# Shaping a minibinder against a Prevotella citrate lyase holo-[acyl-carrier protein] synthase

An arginine projects from the first helix of this Prevotella enzyme, citrate lyase holo-[acyl-carrier protein] synthase, placing a positive charge right beside a strip of leucines. More arginines lie across the site, and an 85-residue minibinder was varied against this mixed surface. All structures and effects on binding described here were computed, and none has been tested by experiment.

Target sequence: MVTLNELLASRDARHAMQQQLLADHSGKTLVCLTVVVPGSVKRNRQSLVVAHAAVDAMRDAFNPEEGCLIERDLQTGYEAYLITPMPLLDAKLTATRIEDTHPLGRLFDIDIIDENGVPVSRDRVGGQPRRCLVCDHEARFCMRKRWHTQDEIWAKINQMVADYEQDHP

Starting binder: QLSFSYGFKSEDEEEELFELFSFAIDEVKEEIKNIKDEEEKIKIIERTAKLFFRHFKRYLKDGDGETPDEFLAALFLELKEFVLQ

Predicted complex (target, then binder):
Amino acid sequence: MVTLNELLASRDARHAMQQQLLADHSGKTLVCLTVVVPGSVKRNRQSLVVAHAAVDAMRDAFNPEEGCLIERDLQTGYEAYLITPMPLLDAKLTATRIEDTHPLGRLFDIDIIDENGVPVSRDRVGGQPRRCLVCDHEARFCMRKRWHTQDEIWAKINQMVADYEQDHP
Amino acid sequence: QLSFSYGFKSEDEEEELFELFSFAIDEVKEEIKNIKDEEEKIKIIERTAKLFFRHFKRYLKDGDGETPDEFLAALFLELKEFVLQ
Repeated sequence: MVTLNELLASRDARHAMQQQLLADHSGKTLVCLTVVVPGSVKRNRQSLVVAHAAVDAMRDAFNPEEGCLIERDLQTGYEAYLITPMPLLDAKLTATRIEDTHPLGRLFDIDIIDENGVPVSRDRVGGQPRRCLVCDHEARFCMRKRWHTQDEIWAKINQMVADYEQDHP
Repeated sequence: QLSFSYGFKSEDEEEELFELFSFAIDEVKEEIKNIKDEEEKIKIIERTAKLFFRHFKRYLKDGDGETPDEFLAALFLELKEFVLQ
């Protein structure tokens, strides 16, 4: 189980990694993956299925060169960093398509990081806001209002993973 | 229920704040559940709000949104509201 301090430290470490990668790969596009799961258990069987599916989808879509995909299997959650020559907005369109169409894609958080270290918003490529996993509201509003319990969210995640595994033995 | 805007530069930054804030509510509730001293509970809430302030203050809009002091106060009040109901 992870603490708030550990999650905030992991967030700072991710931002530092992003800054280093942008500096080391000038003129390239940075793609950053995290997995969306609630509560203090950020790493379990289901979250790893989701993470591996996301990395596979990213590898297929971006076709990174050797050494341009870095994965971190952390107790604070799975992280992946991908460097691509794909232009920034093309990469965002690709990431948004993966998130919107992959069977587990609603659990992927695939950020495209611009040269200033700022994630590109979905509206810059005509995308709609991310939707709540459990209902039809925007995800950020459900999070702010805490409309769903962790148990309700995990029940949905577990069902999605079970369905995915049945279709992808 | 208390409703307010933090005035962040982007919706993605707000989503991350809300996700971690929801986590913090649950963590604080667990931490204070066996604490009888109200002053000790308030110190824990304040500590947590200050932690969020340190990590998220750089995302505030310059001159358009809440000041740093307003942001810290909002974090404290909202966290208190959720955990002490």

The binder's first helix lay across the site, reaching the target's L4, L7 and R11 in one region and its R140, M143, R144 and R146 in another. The second helix met the target's L4, L8 and R11. Each round made changes to the best design so far, called the template, and was compared with it.

## The leucine strip and the arginine cluster

Round 1 changed F to L at position 18 and L to Y at position 20, and predicted binding was improved. The binder's L18 kept the phenylalanine's contacts with the target's R140, M143 and R144. At position 20, leucine had rested only on the target's L7, whereas tyrosine also covered L8 and R11 and hydrogen-bonded to R14. A ring with a polar tip plausibly suits this border between nonpolar and charged surface, although neither change was tested alone. Both entered the template.

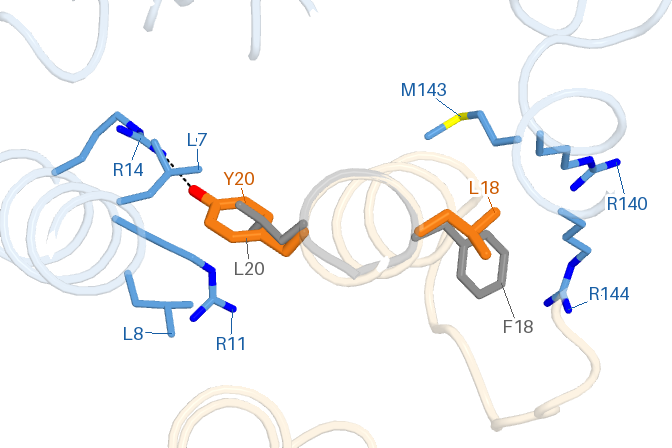
F to L at position 18 and L to Y at position 20 near the target's L7, L8, R11, R14 and R144, with old side chains gray, new ones orange and target residues blue. Each close-up shows one of several predicted models, with close polar atoms joined by dashes; the text counts only contacts that most of the models share.

In round 2, S to W at position 22 and F to S at position 23 were predicted to weaken binding. The binder's F23 had nestled among the target's V2, T3, L4, L7, G39, S40 and K42, while serine only grazed L4 and L7. Tryptophan traded a hydrogen bond to the target's R146 for packing against it and a bond to the M143 backbone. The vacated pocket seemed the likelier cost, and the template was kept.

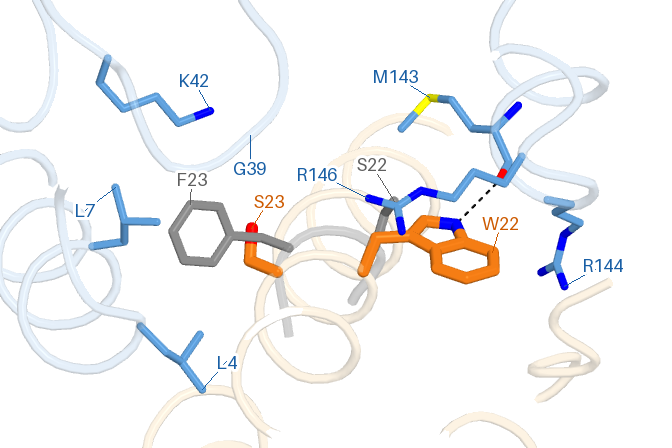
S to W at position 22 and F to S at position 23, with the target's L4, L7, M143 and R146.

Round 3 combined L to M at position 18, L to F at position 51 and F to L at position 56. Predicted affinity fell sharply. Methionine retained only the target's R144 of three former partners, and the binder's L56 lost the ring's hold on the target's L8 and R11. The binder's F51 met the same residues as before, so thinner packing at the other two positions probably mattered more.

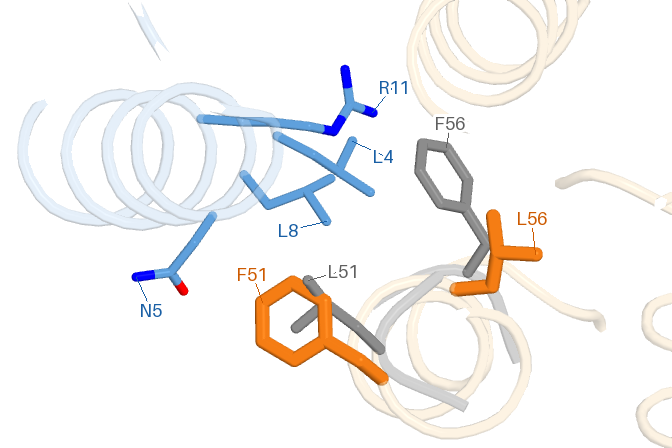
L to F at position 51 and F to L at position 56, beside the target's L4, N5, L8 and R11.

With S to D at position 3, Y to I at position 20 and A to M at position 24, round 4 came out behind in the prediction. Isoleucine, shorter and without a hydroxyl, touched only the target's L8, giving up L7, R11 and the bond to R14. Methionine found no partner beyond the target's L4, which alanine already reached, and the aspartate made no lasting contact.

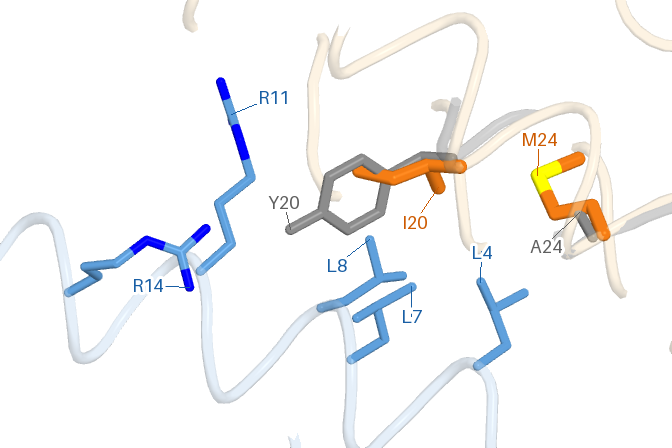
Y to I at position 20 and A to M at position 24, with the target's L4, L7, L8, R11 and R14.

## The binder's leading loop and the middle of the interface

Round 5 introduced L to Y at position 2, F to R at position 4 and F to D at position 23, which together were predicted to be severely damaging. Aspartate formed a salt bridge with the target's K42 and a hydrogen bond to the G39 backbone, but these apparently could not replace the ring's broad packing. The binder's Y2 also lost the leucine's backbone pairing with the target's R144, while its R4 kept the existing backbone bond there.

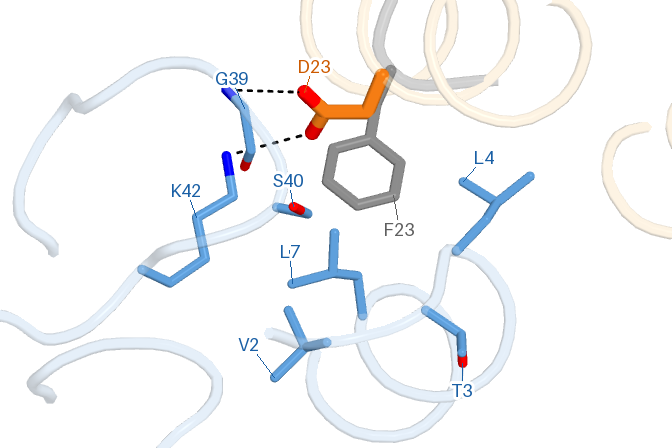
F to D at position 23 among the target's L4, L7, G39 and K42.

In round 6, Q to G at position 1, S to T at position 3 and R to M at position 58 left predicted binding essentially unchanged. Glycine gave up packing on the target's K145, threonine brushed R144 as serine had, and methionine removed a positive charge near the target's R11. These edge positions either mattered little or offset one another. The changes were not adopted.

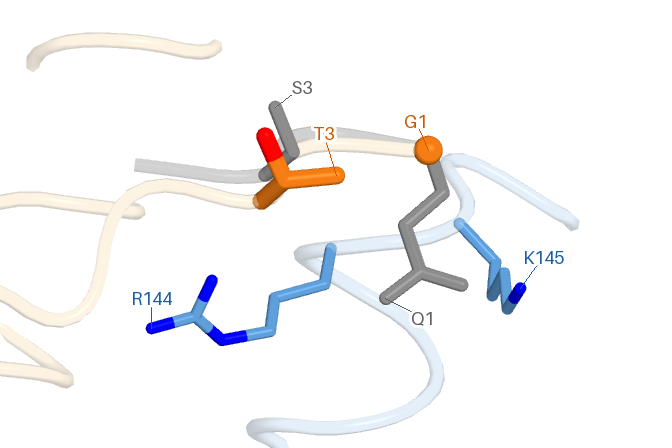
Q to G at position 1 and S to T at position 3, near the target's R144 and K145.

Round 7 made three changes, E to R at position 16, E to V at position 19 and L to I at position 51, and predicted binding was reduced. The charge reversal exchanged packing and a salt bridge with the target's R11 for bridges to its D109 and D111. Isoleucine kept the target's N5 but lost L4 and L8, perhaps because it branches close to the backbone. Position 19 made little contact either way.

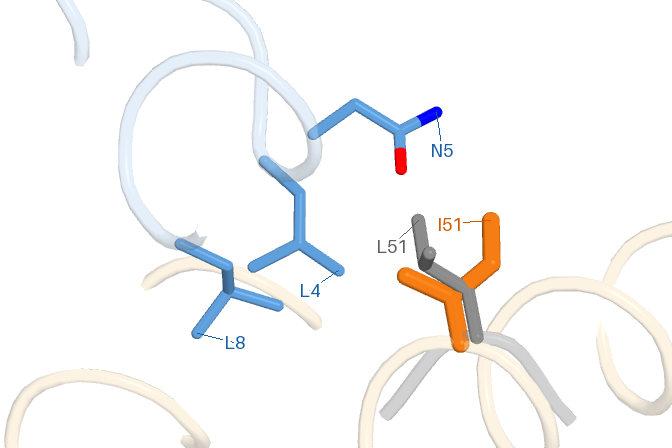
L to I at position 51 against the target's L4, N5 and L8.

F to V at position 23, I to M at position 25 and Y to F at position 59 put round 8 far behind in the prediction. Valine still reached the target's L7, G39 and S40, but not V2, T3, L4 or K42, suggesting that nonpolar character without size was insufficient. Contacts at positions 25 and 59 stayed much the same, although the binder's S22 and D26 each lost a polar link to the target's R146.

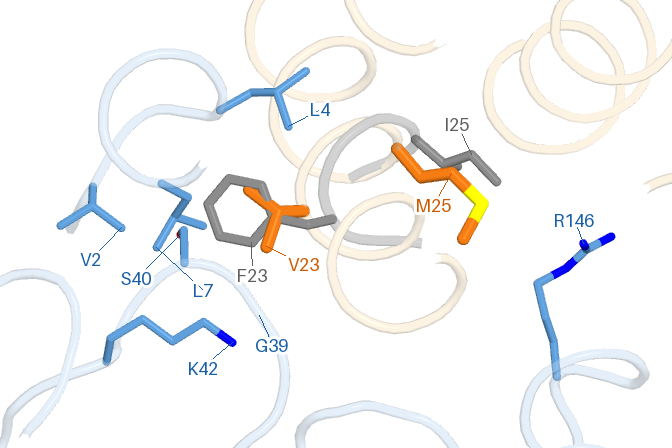
F to V at position 23 and I to M at position 25, with the target's L4, L7, G39 and R146.

## Along the binder's first helix

Round 9 paired E to S at position 11 with A to K at position 24. Predicted affinity dropped steeply, and the model could not place the binder reliably, so no new contacts could be read. The glutamate had lain against the target's P129 and R140, and the alanine against its L4. Removing an acid beside an arginine, or setting a long charged chain against a leucine, might each have been responsible.

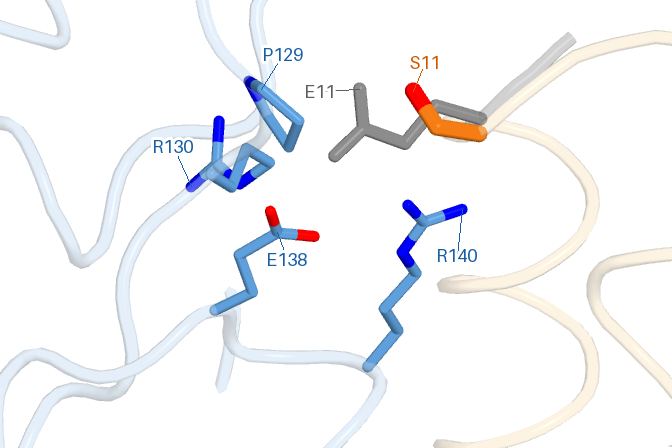
E to S at position 11, with the target's P129, R130, E138 and R140.

In round 10, E to D at position 11, A to L at position 74 and L to I at position 75 were predicted to be tolerated, with no clear gain. The shorter acid lost its packing but formed a salt bridge with the target's R140, which may have compensated. The other two positions, in the binder's third helix, stayed clear of the target. The template stood.

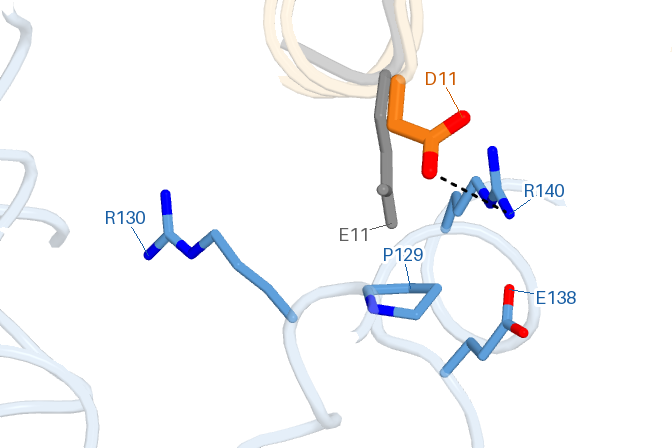
E to D at position 11, near the target's P129 and R140.

Round 11 changed L to Q at position 18, F to W at position 23 and D to T at position 26, and was predicted to weaken binding greatly. Tryptophan kept all the pocket contacts except the target's K42. Glutamine, however, only skimmed the target's R144, and threonine lost both the salt bridge to R146 and the hydrogen bond to Q150. With these losses alongside it, the larger ring could not be judged on its own.

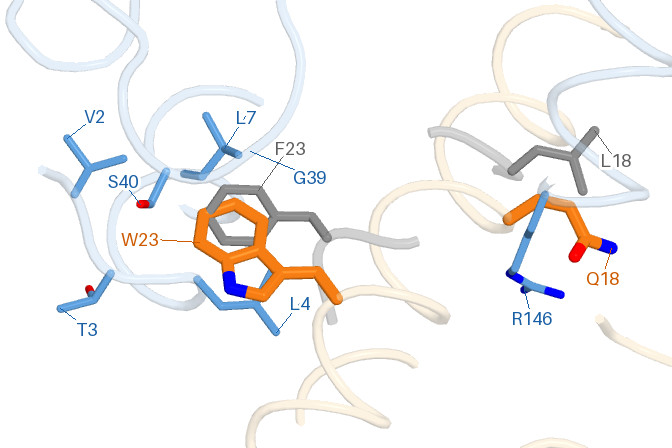
F to W at position 23 and L to Q at position 18, with the target's L4, L7, G39 and R146.

Round 12 brought Y to M at position 20, E to A at position 27 and F to Y at position 82, and predicted affinity fell. Methionine covered the target's L7 and L8 but missed R11 and R14. Alanine lost the glutamate's packing on the target's T3 and L4 and its bond to the L4 backbone, while the binder's Y82 still rested on the target's R146. Both losses removed a hydrogen bond at the edge of the leucine strip, a possible explanation.

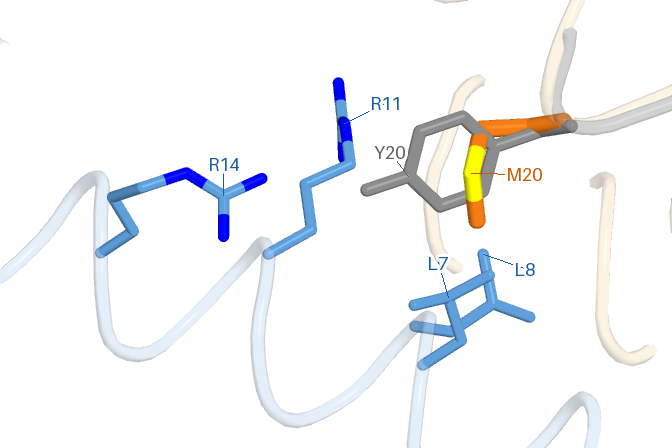
Y to M at position 20, with the target's L7, L8, R11 and R14.

## The target's proline loop and its surroundings

In round 13, D to E at position 12, E to L at position 13 and H to R at position 55 were predicted to be advantageous. The binder's D12 had sat near the like-charged D111 of the target. The longer glutamate reached the target's K92, packed on P119 and S121, and hydrogen-bonded to the R122 backbone. Leucine added nonpolar contact with the same proline, and arginine turned a hydrogen bond with the target's D12 into a salt bridge. Any of these could have contributed, and all three joined the template.

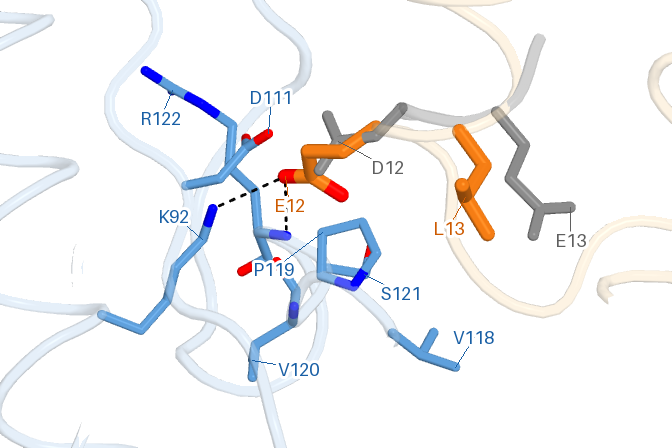
D to E at position 12 and E to L at position 13, with the target's K92, D111, P119, S121 and R122.

Round 14 changed S to N at position 10, E to R at position 19 and S to N at position 22, and predicted affinity rose. Where glutamate had made only glancing contacts, the binder's R19 packed on the target's V36 and formed a salt bridge with D109. The binder's N22 kept the bonds to the target's R146, packed against it and added a bond to the M143 backbone. Its N10 retained a bond to the target's P119 backbone but lost packing there, so the gain more likely came from positions 19 and 22. All three were carried forward.

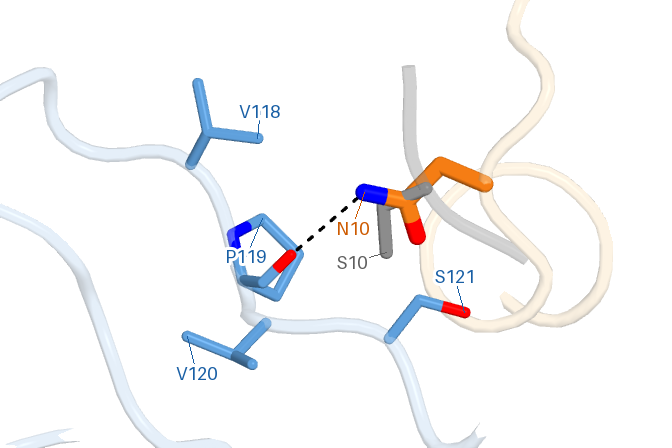
S to N at position 10, beside the target's V118, P119, V120 and S121.

Round 15, with F to L at position 8 and I to L at position 42, made no appreciable difference to predicted binding. Neither position held a steady contact with the target before or after, and the template was retained.

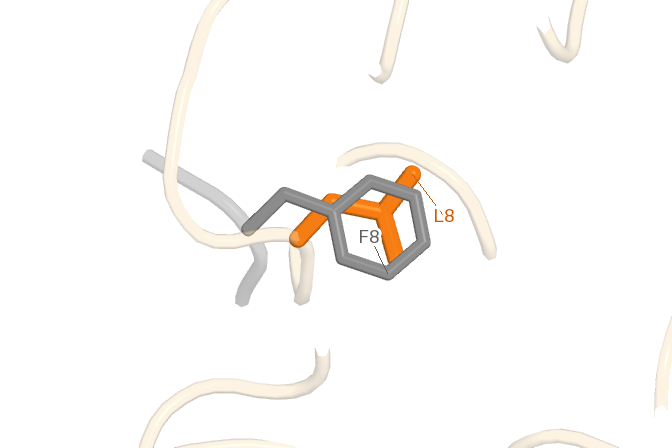
F to L at position 8, with no target residue near enough to be drawn.

In round 16, I to V at position 25 and Y to F at position 59 reduced predicted binding. Valine still packed on the target's R146. The binder's Y59 had by now settled against the target's V118 and hydrogen-bonded to R11, and phenylalanine kept only a faint contact with R11. The missing hydroxyl was a plausible cause, though it was not isolated.

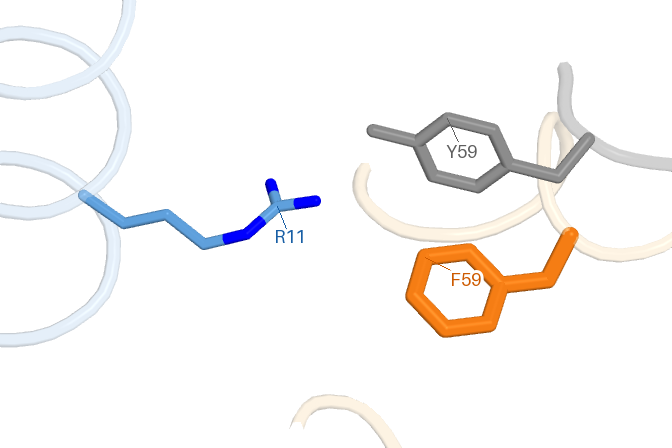
Y to F at position 59 near the target's R11, with the old binder laid onto the new pose.

## What the target asked of a binder

The best design was that of round 14, which also carried the changes from rounds 1 and 13. Its predicted binding was greatly improved over the start, and its interface was modelled with confidence.

Final binder: QLSFSYGFKNEELEEELLRYFNFAIDEVKEEIKNIKDEEEKIKIIERTAKLFFRRFKRYLKDGDGETPDEFLAALFLELKEFVLQ

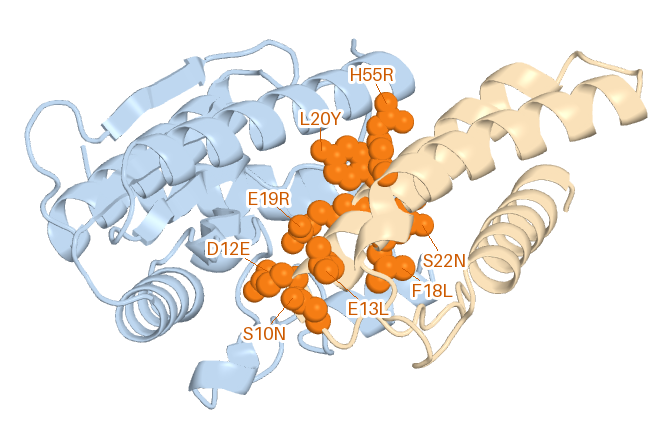
The final complex, with the target pale blue, the binder pale orange and side chains that differ from the start as orange spheres.

Because changes came in groups, the preferences at single positions remain inferences. The predictions favored a nonpolar core on the binder: phenylalanine at position 23 in the pocket by the target's L4, L7 and G39, tyrosine at 20 spanning the leucines and arginines, and leucine at 18 against the target's M143. The binder's A24, L51 and F56 supported this packing.

Around that core, they favored charges matched to their local partners. Binder acids at 11, 14, 15, 16 and 26 faced the target's arginines, and its E12 reached the target's K92. Arginines at 19 and 55 answered the target's D109 and D12. The binder's N22, E27 and Y59 supplied hydrogen bonds, and its L13 covered the target's P119.

The predictions argued against small or charged residues at position 23, aliphatic ones at 20, and giving up the acids at 11, 16, 26 or 27. Changes away from the interface brought no predicted gain.